Student: The target is Nucleotide modification associated domain-containing protein.

Target sequence: MKNLLIKYISRGDNHVDPNFTFLTYGDSGSRASQISNTVEPGSYVFFHTSFDRKAYITAYFYVEKILNKNDNSAEIRTLNTDSKVDDVIILGSRERSKILTSPLPFDRTLAGQLTSLKIAEDRFKGNLTELQVISNSTRSHRRLSNTDTDFLLKQCLNRG

Starting minibinder sequence: MTLKELVEESKKLVKELAKKMKDKGESAVAKKVFKQVVKQSEKGDEEEAVEQLEIPLKNLKAQ

Folding the sequences together gives this model.
């Protein structure tokens, strides 16, 4: 599996990552290792965040290139995004990446359809909210099967 | 079109699109994402920023 689902939080203007204008995403530490071990040029990386107690998929990158701090320092220095400080940087294809003008709700139904996430249905029947179940299950980067990736691409088709 | 004009056009279109959306949560998220896209475009050099902003603006108009 070469595709990822990545949770991000907005840090306001102080640190913009992912950058949906210049199509960069950076990570450090163990999260960077997950990228280096999973993602390659041609991978899809889907981003989700929460707003007002609901989760949404907001964008995906078609990965054009992956930069490593140790091997690609000259190219990293040319970046004008906050990700340049990270250990690993994903660069998205301008032509094949998509910013969703109609974000895709990442609710209990979608969570169940993305079977590679392995979110047990009974977790939604307990004391946790829908968002808490989804958020707790997706804090780390999650690998997506090719089937789940194709399904997500189809769900995003007319949303951006 | 200048960068300033393109930024103003984009803000106007995002507002109009948000009024047409059925789901207020989706509308709010879309507005937040696009406002950040516009703000980041203003930090690039003018030629790069215009190029980066024209693609999502064209997609918004097609919706």
């Amino acid at each position: 599996m070469k595709n990822l689902l990545i949770k991000y939080i907005s840090r306001g203007d102080n640190h913009v990552d992912p950058n949906f204008t210049f199509l960069t995403y950076g990570d450090s530490g163990s999260r960077a290792s997950q990228i280096s071990n999973t993602v390659e040029p041609g991978s899809y990386v889907f981003f989700h965040t929460s707003f007002d107690r609901k989760a949404y998929i907001t964008a995906y990158f078609y990965v054009e290139k992956i930069l490593n701090k140790n091997d690609n320092s000259a190219e990293i220095r040319t970046l004008n995004t906050d990700s340049k400080v990270d250990d690993v940087i994903i660069l998205g294809s301008r032509e094949r990446s998509k910013i969703l003008t109609s974000p895709l709700p990442f609710d209990r139904t979608l969570a169940g359809q993305l079977t590679s996430l392995k979110i047990a249905e009974d977790r939604f029947k307990g004391n946790l909210t829908e968002l808490q179940v989804i958020s707790n299950s997706t804090r780390s980067h999650r690998r997506l099967s090719n089937t789940d990736t194709d399904f997500l691409l189809k769900q995003c088709l007319n949303r951006g | 079109m200048t960068l300033k004009e393109l930024v103003e056009e984009s803000k106007k279109l995002v507002k109009e699109l948000a009024k047409k959306m059925k789901d207020k949560g989706e509308s709010a998220v879309a507005k937040k994402v696009f406002k950040q896209v516009v703000k980041q475009s203003e930090k690039g050099d003018e030629e790069e920023a215009v190029e980066q902003l024209e693609i999502p603006l064209k997609n918004l108009k097609a919706q």

Tutor: All structures and outcomes here are computed predictions about the interface, not measurements.

Student: In the binder's second helix, V29 nestles against target F51, Y56 and P103. Does binding get worse or better with V29A?

Tutor: Worse, by prediction. No reliable bound arrangement emerges, so its contacts are uncertain. Alanine probably leaves a gap among those rings. The start remains the best design so far.

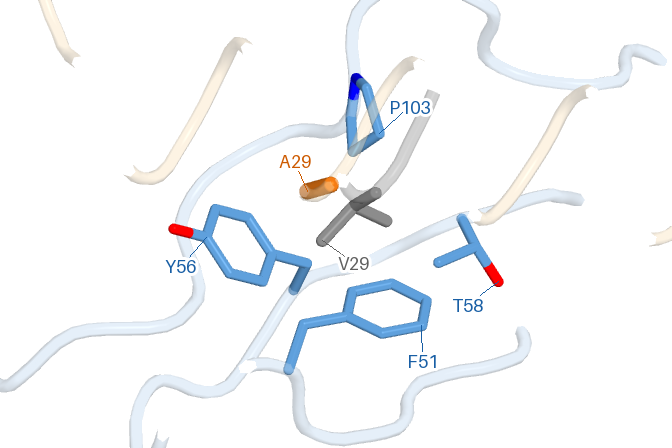
Binder V29A beside target F51, Y56, T58 and P103, with the old side chain gray, the new one orange and target residues blue. Dashes in these pictures mark polar contacts in a single prediction; the text counts only contacts that most of the models share.

Student: On the same helix, S41 just grazes target T21. Would S41T hurt binding?

Tutor: Yes, it's predicted to hurt, and the binder's placement becomes uncertain. Serine's faint contact explains little, though there may be no room for anything larger.

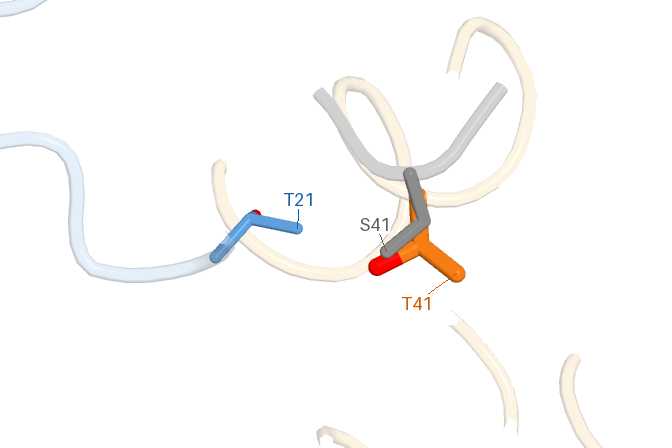
Binder S41T beside target T21.

Student: Back at the valine touching target F51, Y56 and P103, is V29W a stronger binder?

Tutor: No, it's modelled as weaker, with no dependable fit. Since alanine also loses, this hydrophobic site seems to need something near valine's size.

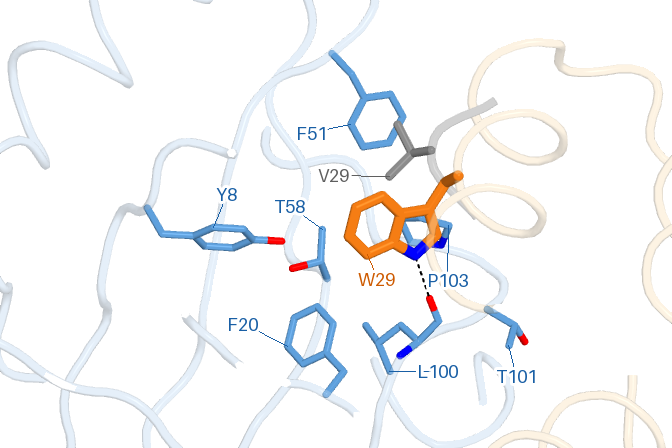
Binder V29W with target residues including F20, F51, T58 and P103.

Student: Binder K39, in the second helix, forms a salt bridge with target D13. If I order K39Y, should I expect better or worse binding?

Tutor: Worse; predicted binding drops. Tyrosine's position is unresolved, but removing the positive charge that pairs with the aspartate is a plausible cause.

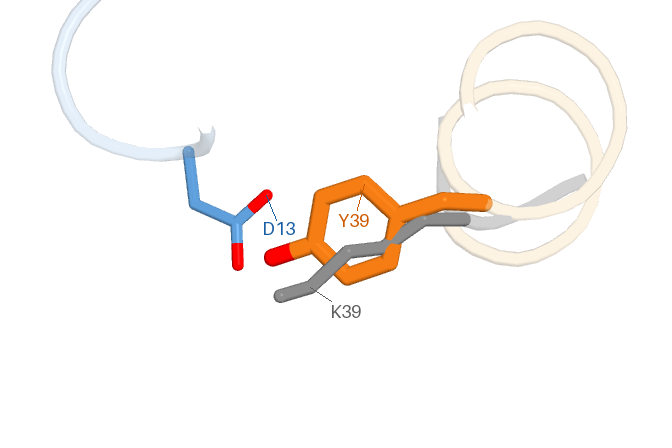
Binder K39Y beside target D13.

Student: Its neighbor Q40 touches target V16 and T21 and hydrogen-bonds to N19. Does Q40M strengthen, weaken or preserve binding?

Tutor: Weakens, by this estimate, and the complex is poorly defined. Methionine has similar length but lacks glutamine's amide, so hydrogen bonding may matter here.

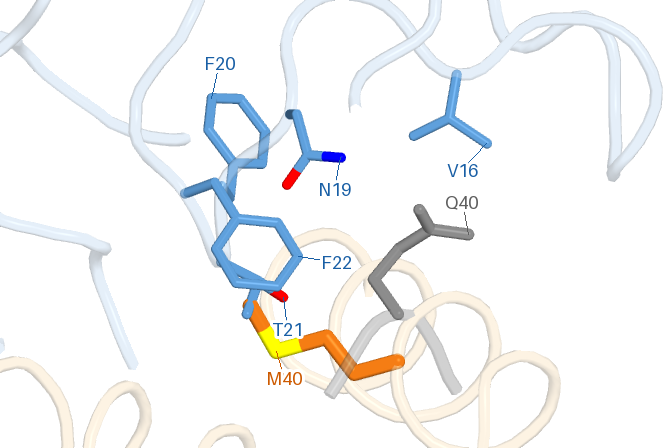
Binder Q40M, overlaid on the earlier design's pose, with target V16, N19 and T21.

Student: What about S41F, replacing the serine that brushes target T21? Worse or better?

Tutor: Worse, the prediction says, with no clear docking arrangement. Both threonine and phenylalanine add bulk and lose, suggesting that this position suits a small residue.

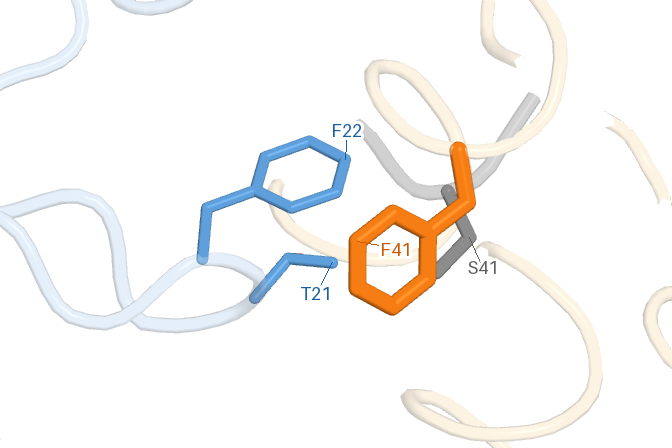
Binder S41F, overlaid on the earlier design's pose, with target T21 and F22.

Student: In the binder's third helix, L60 rests against target T101. Would L60K hurt?

Tutor: Yes, it's expected to, and no new contacts can be trusted. Lysine perhaps puts an unpaired charge where leucine offers a nonpolar surface.

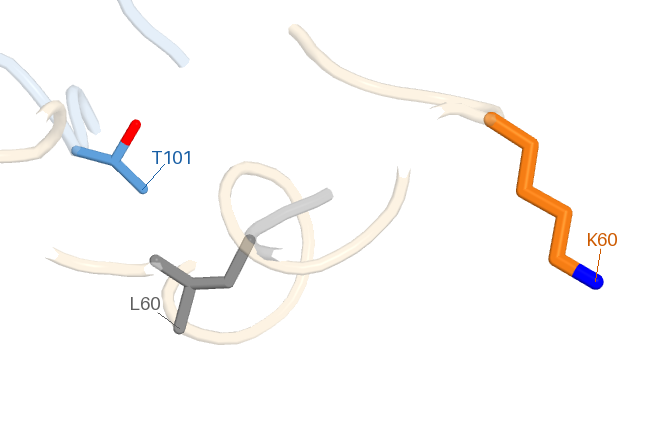
Binder L60K, overlaid on the earlier design's pose, with target T101.

Student: Q36, in the binder's second helix, leans on target V16. Is Q36Y a stronger binder?

Tutor: No, it's predicted to be weaker, without a settled orientation. A rigid aromatic ring may fit poorly against that target loop.

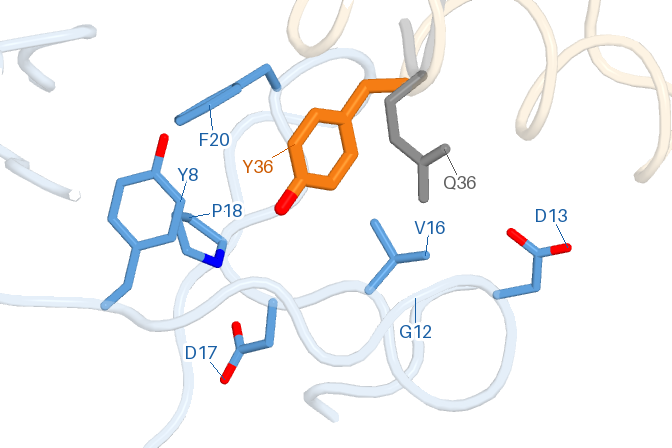
Binder Q36Y with target residues including V16, P18 and F20.

Student: F34, on the same helix, contacts target T101. Does F34V bind better or worse than the best design so far?

Tutor: Worse; computed binding drops, and the binding geometry is doubtful. Valine is shorter and less comfortable in a helix, so packing or helix stability could suffer.

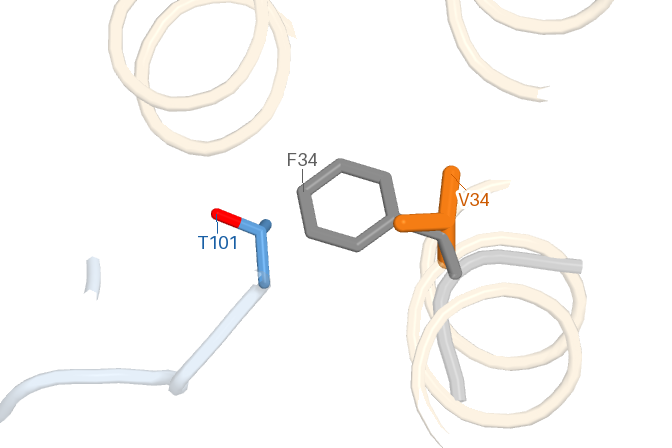
Binder F34V beside target T101.

Student: And does F34I, at that same contact with target T101, strengthen, weaken or preserve binding?

Tutor: Weakens, as modelled, again without a convincing fit. Isoleucine, like valine, branches near the backbone and lacks the ring. Hydrophobicity alone seems insufficient.

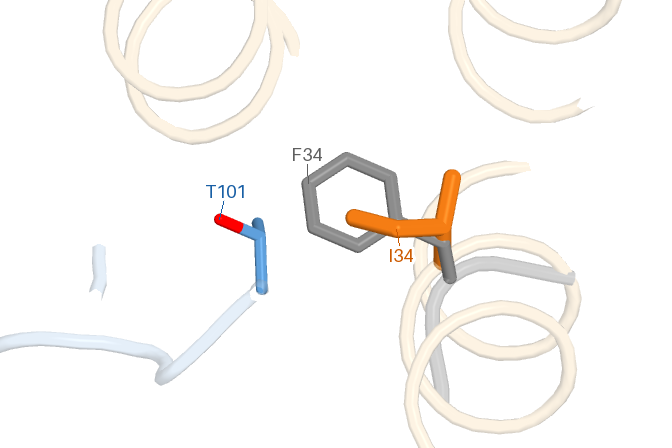
Binder F34I beside target T101.

Student: Returning to the glutamine against target V16, is binding worse or better with Q36R?

Tutor: Worse, by prediction, and arginine's partners are unclear. Both it and tyrosine are larger than glutamine, so the loop may prefer a modest, neutral amide.

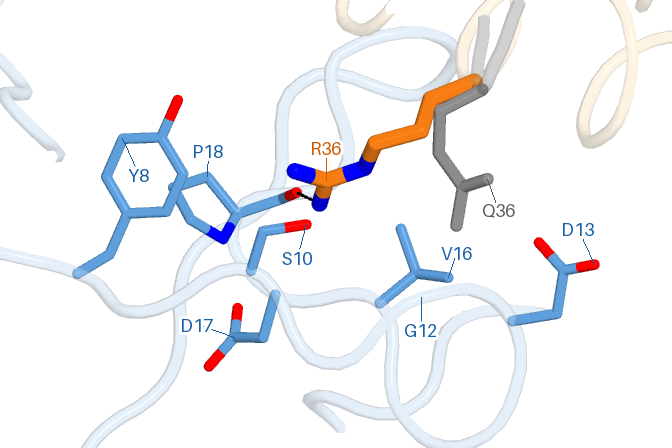
Binder Q36R with target residues including D13, V16, D17 and P18.

Student: Would Q40K hurt, replacing the glutamine that meets target V16, N19 and T21?

Tutor: Yes, it's predicted to hurt, leaving the placement unreliable. Lysine can donate hydrogen bonds but cannot accept them. Together with methionine's result, that points toward the amide.

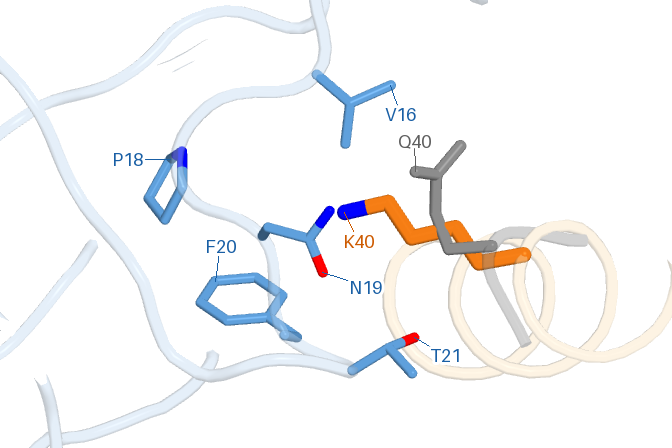
Binder Q40K, overlaid on the earlier design's pose, with target V16, N19 and T21.

Student: V37, in the binder's second helix, touches target F20, and its backbone hydrogen-bonds to target T21. Is V37A stronger?

Tutor: No, it's computed to be weaker, with no well-defined complex. Alanine keeps the backbone groups, so reduced hydrophobic contact is the likelier cause.

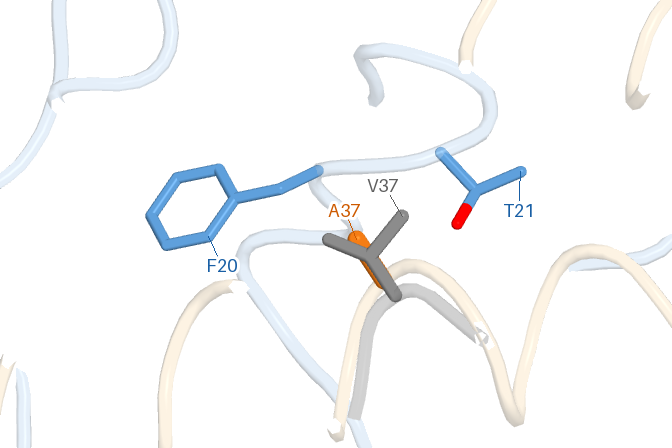
Binder V37A beside target F20 and T21.

Student: G25, early in that helix, lies just within reach of target F51 and Y56. Would ordering G25F get me better or worse binding?

Tutor: Worse; predicted binding drops, and the ring cannot be placed with confidence. Despite the aromatic neighbors, there may be too little space.

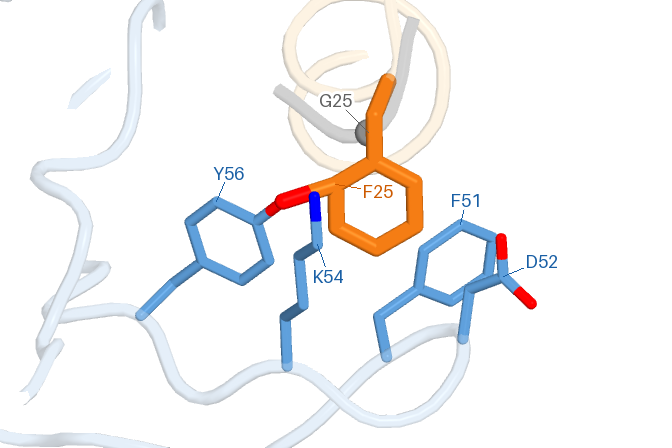
Binder G25F beside target F51, D52, K54 and Y56.

Student: What's your estimate for G25V, at the same light contact with target F51 and Y56?

Tutor: It weakens modelled binding, and the arrangement is again uncertain. Both results suggest a need for glycine's tiny size or backbone freedom. No mutation has been kept, so the start is still the best design so far.

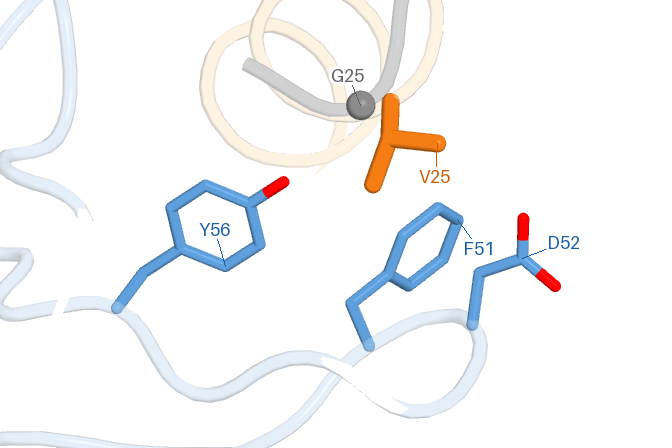
Binder G25V beside target F51, D52 and Y56.

Student: Next door, E26 lies against target Y56 and P105 and forms a salt bridge with target R159. Is E26Q worse or better?

Tutor: Better, by prediction, and it carries forward. The salt bridge and P105 contact disappear. Q26 sits against target Y56 and P103 and hydrogen-bonds to target S102 and the backbone of P103, while its own backbone bonds to target Y56. Unlike glutamate, glutamine can donate a hydrogen bond to a backbone carbonyl, which probably helps outweigh the lost charge pair.

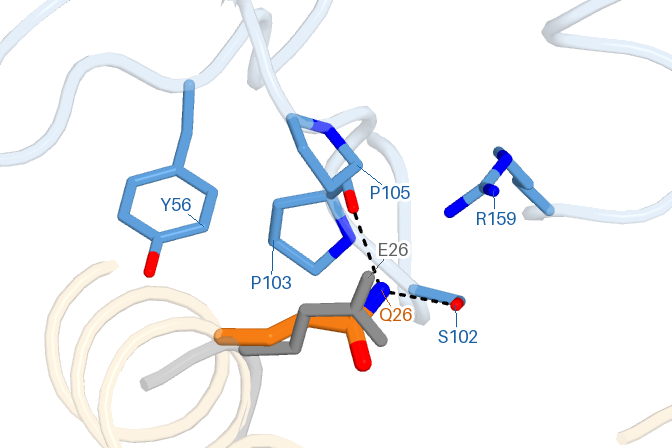
Binder E26Q beside target Y56, S102, P103, P105 and R159.

Student: S27, also in the binder's second helix, has no consistent target contact. Would adding S27A hurt?

Tutor: No, it's actually predicted to help, so it joins E26Q. Alanine makes no lasting contact either, although the backbone of binder K43 gains a hydrogen bond to target N80. Local contacts don't explain this step; alanine may stabilize the helix.

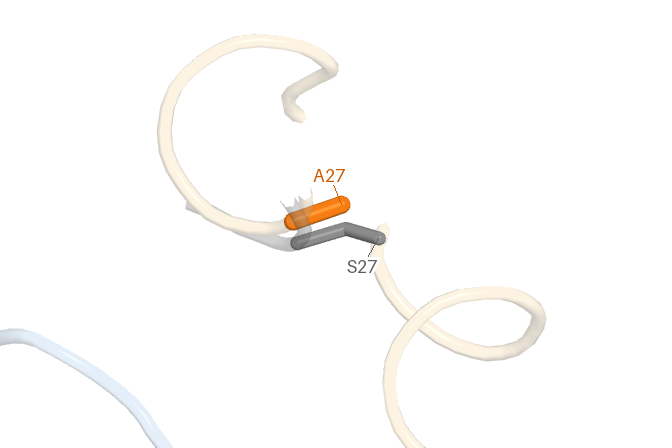
Binder S27A, with no target residue close enough to be drawn.

Student: Binder P56, in the third helix, also lacks a regular partner on the target. Does adding P56Y strengthen, weaken or preserve binding?

Tutor: Strengthens it greatly, by this estimate, and it stays. The new tyrosine lies against target I99 and T101. Elsewhere, binder K32 meets target F51, and binder Q36 gains contact with target F20 while exchanging a hydrogen bond to the target backbone at G12 for one at P18. Binder F34 loses target T101, and binder Q40 loses its hydrogen bond to target N19. The ring probably fills unused space, and removing proline may regularize the helix; this step cannot separate those effects.

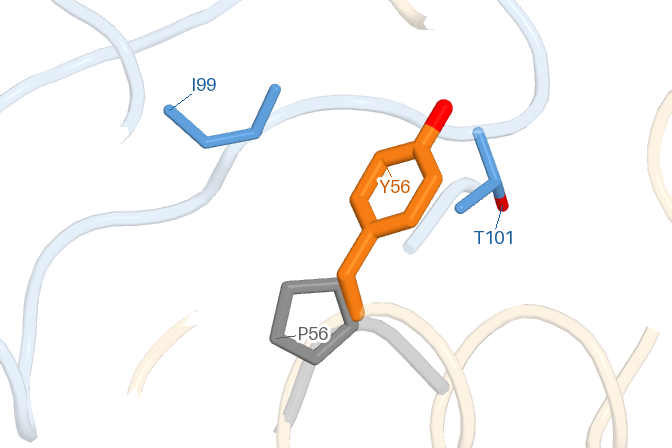
Binder P56Y beside target I99 and T101.

Student: Which design ranks best overall?

Tutor: The one combining E26Q, S27A and P56Y. It is predicted to bind far better than the start, with a confidently modelled interface.

Final sequence: MTLKELVEESKKLVKELAKKMKDKGQAAVAKKVFKQVVKQSEKGDEEEAVEQLEIYLKNLKAQ

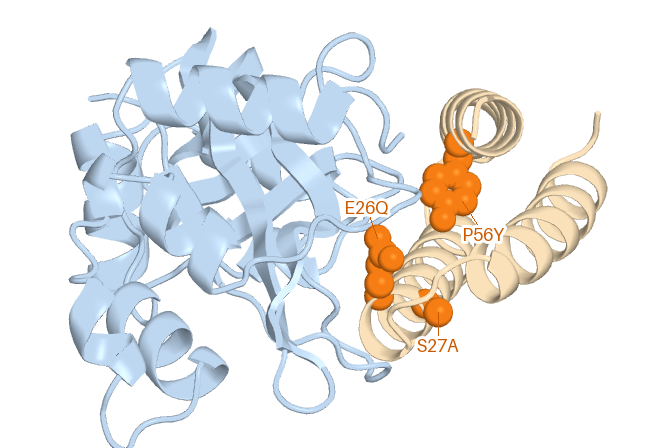
The whole final complex, with the target pale blue, the binder pale orange and side chains that differ from the start as orange spheres.

Student: So what does this target want from a binder?

Tutor: The predictions favor compact hydrophobic residues along the binder's second helix: V29 against target F51, Y56 and P103, V33 against target F20 and T58, and V37 beside target T21. Around them, neutral amides suit the target's loops, with binder Q26 bonding to target S102 and P103, and binder Q36 and Q40 to the target backbone around P18. Lysine is preferred over tyrosine at binder position 39, and alanine over serine at 27.

On the third helix, they favor tyrosine at binder position 56 against target I99 and T101, with binder L60 alongside. Binder E48 and Q52 make polar contacts with target R94, though they, like V33, are never varied here.

In the binder, they argue against proline at 56, added bulk at 25, 36 or 41, a much smaller or larger residue at 29, trimming 37, losing the amide at 40, valine or isoleucine at 34, and lysine at 60. Apart from the proline, those cautions come from uncertain complexes built on the starting design, so their explanations remain inferences.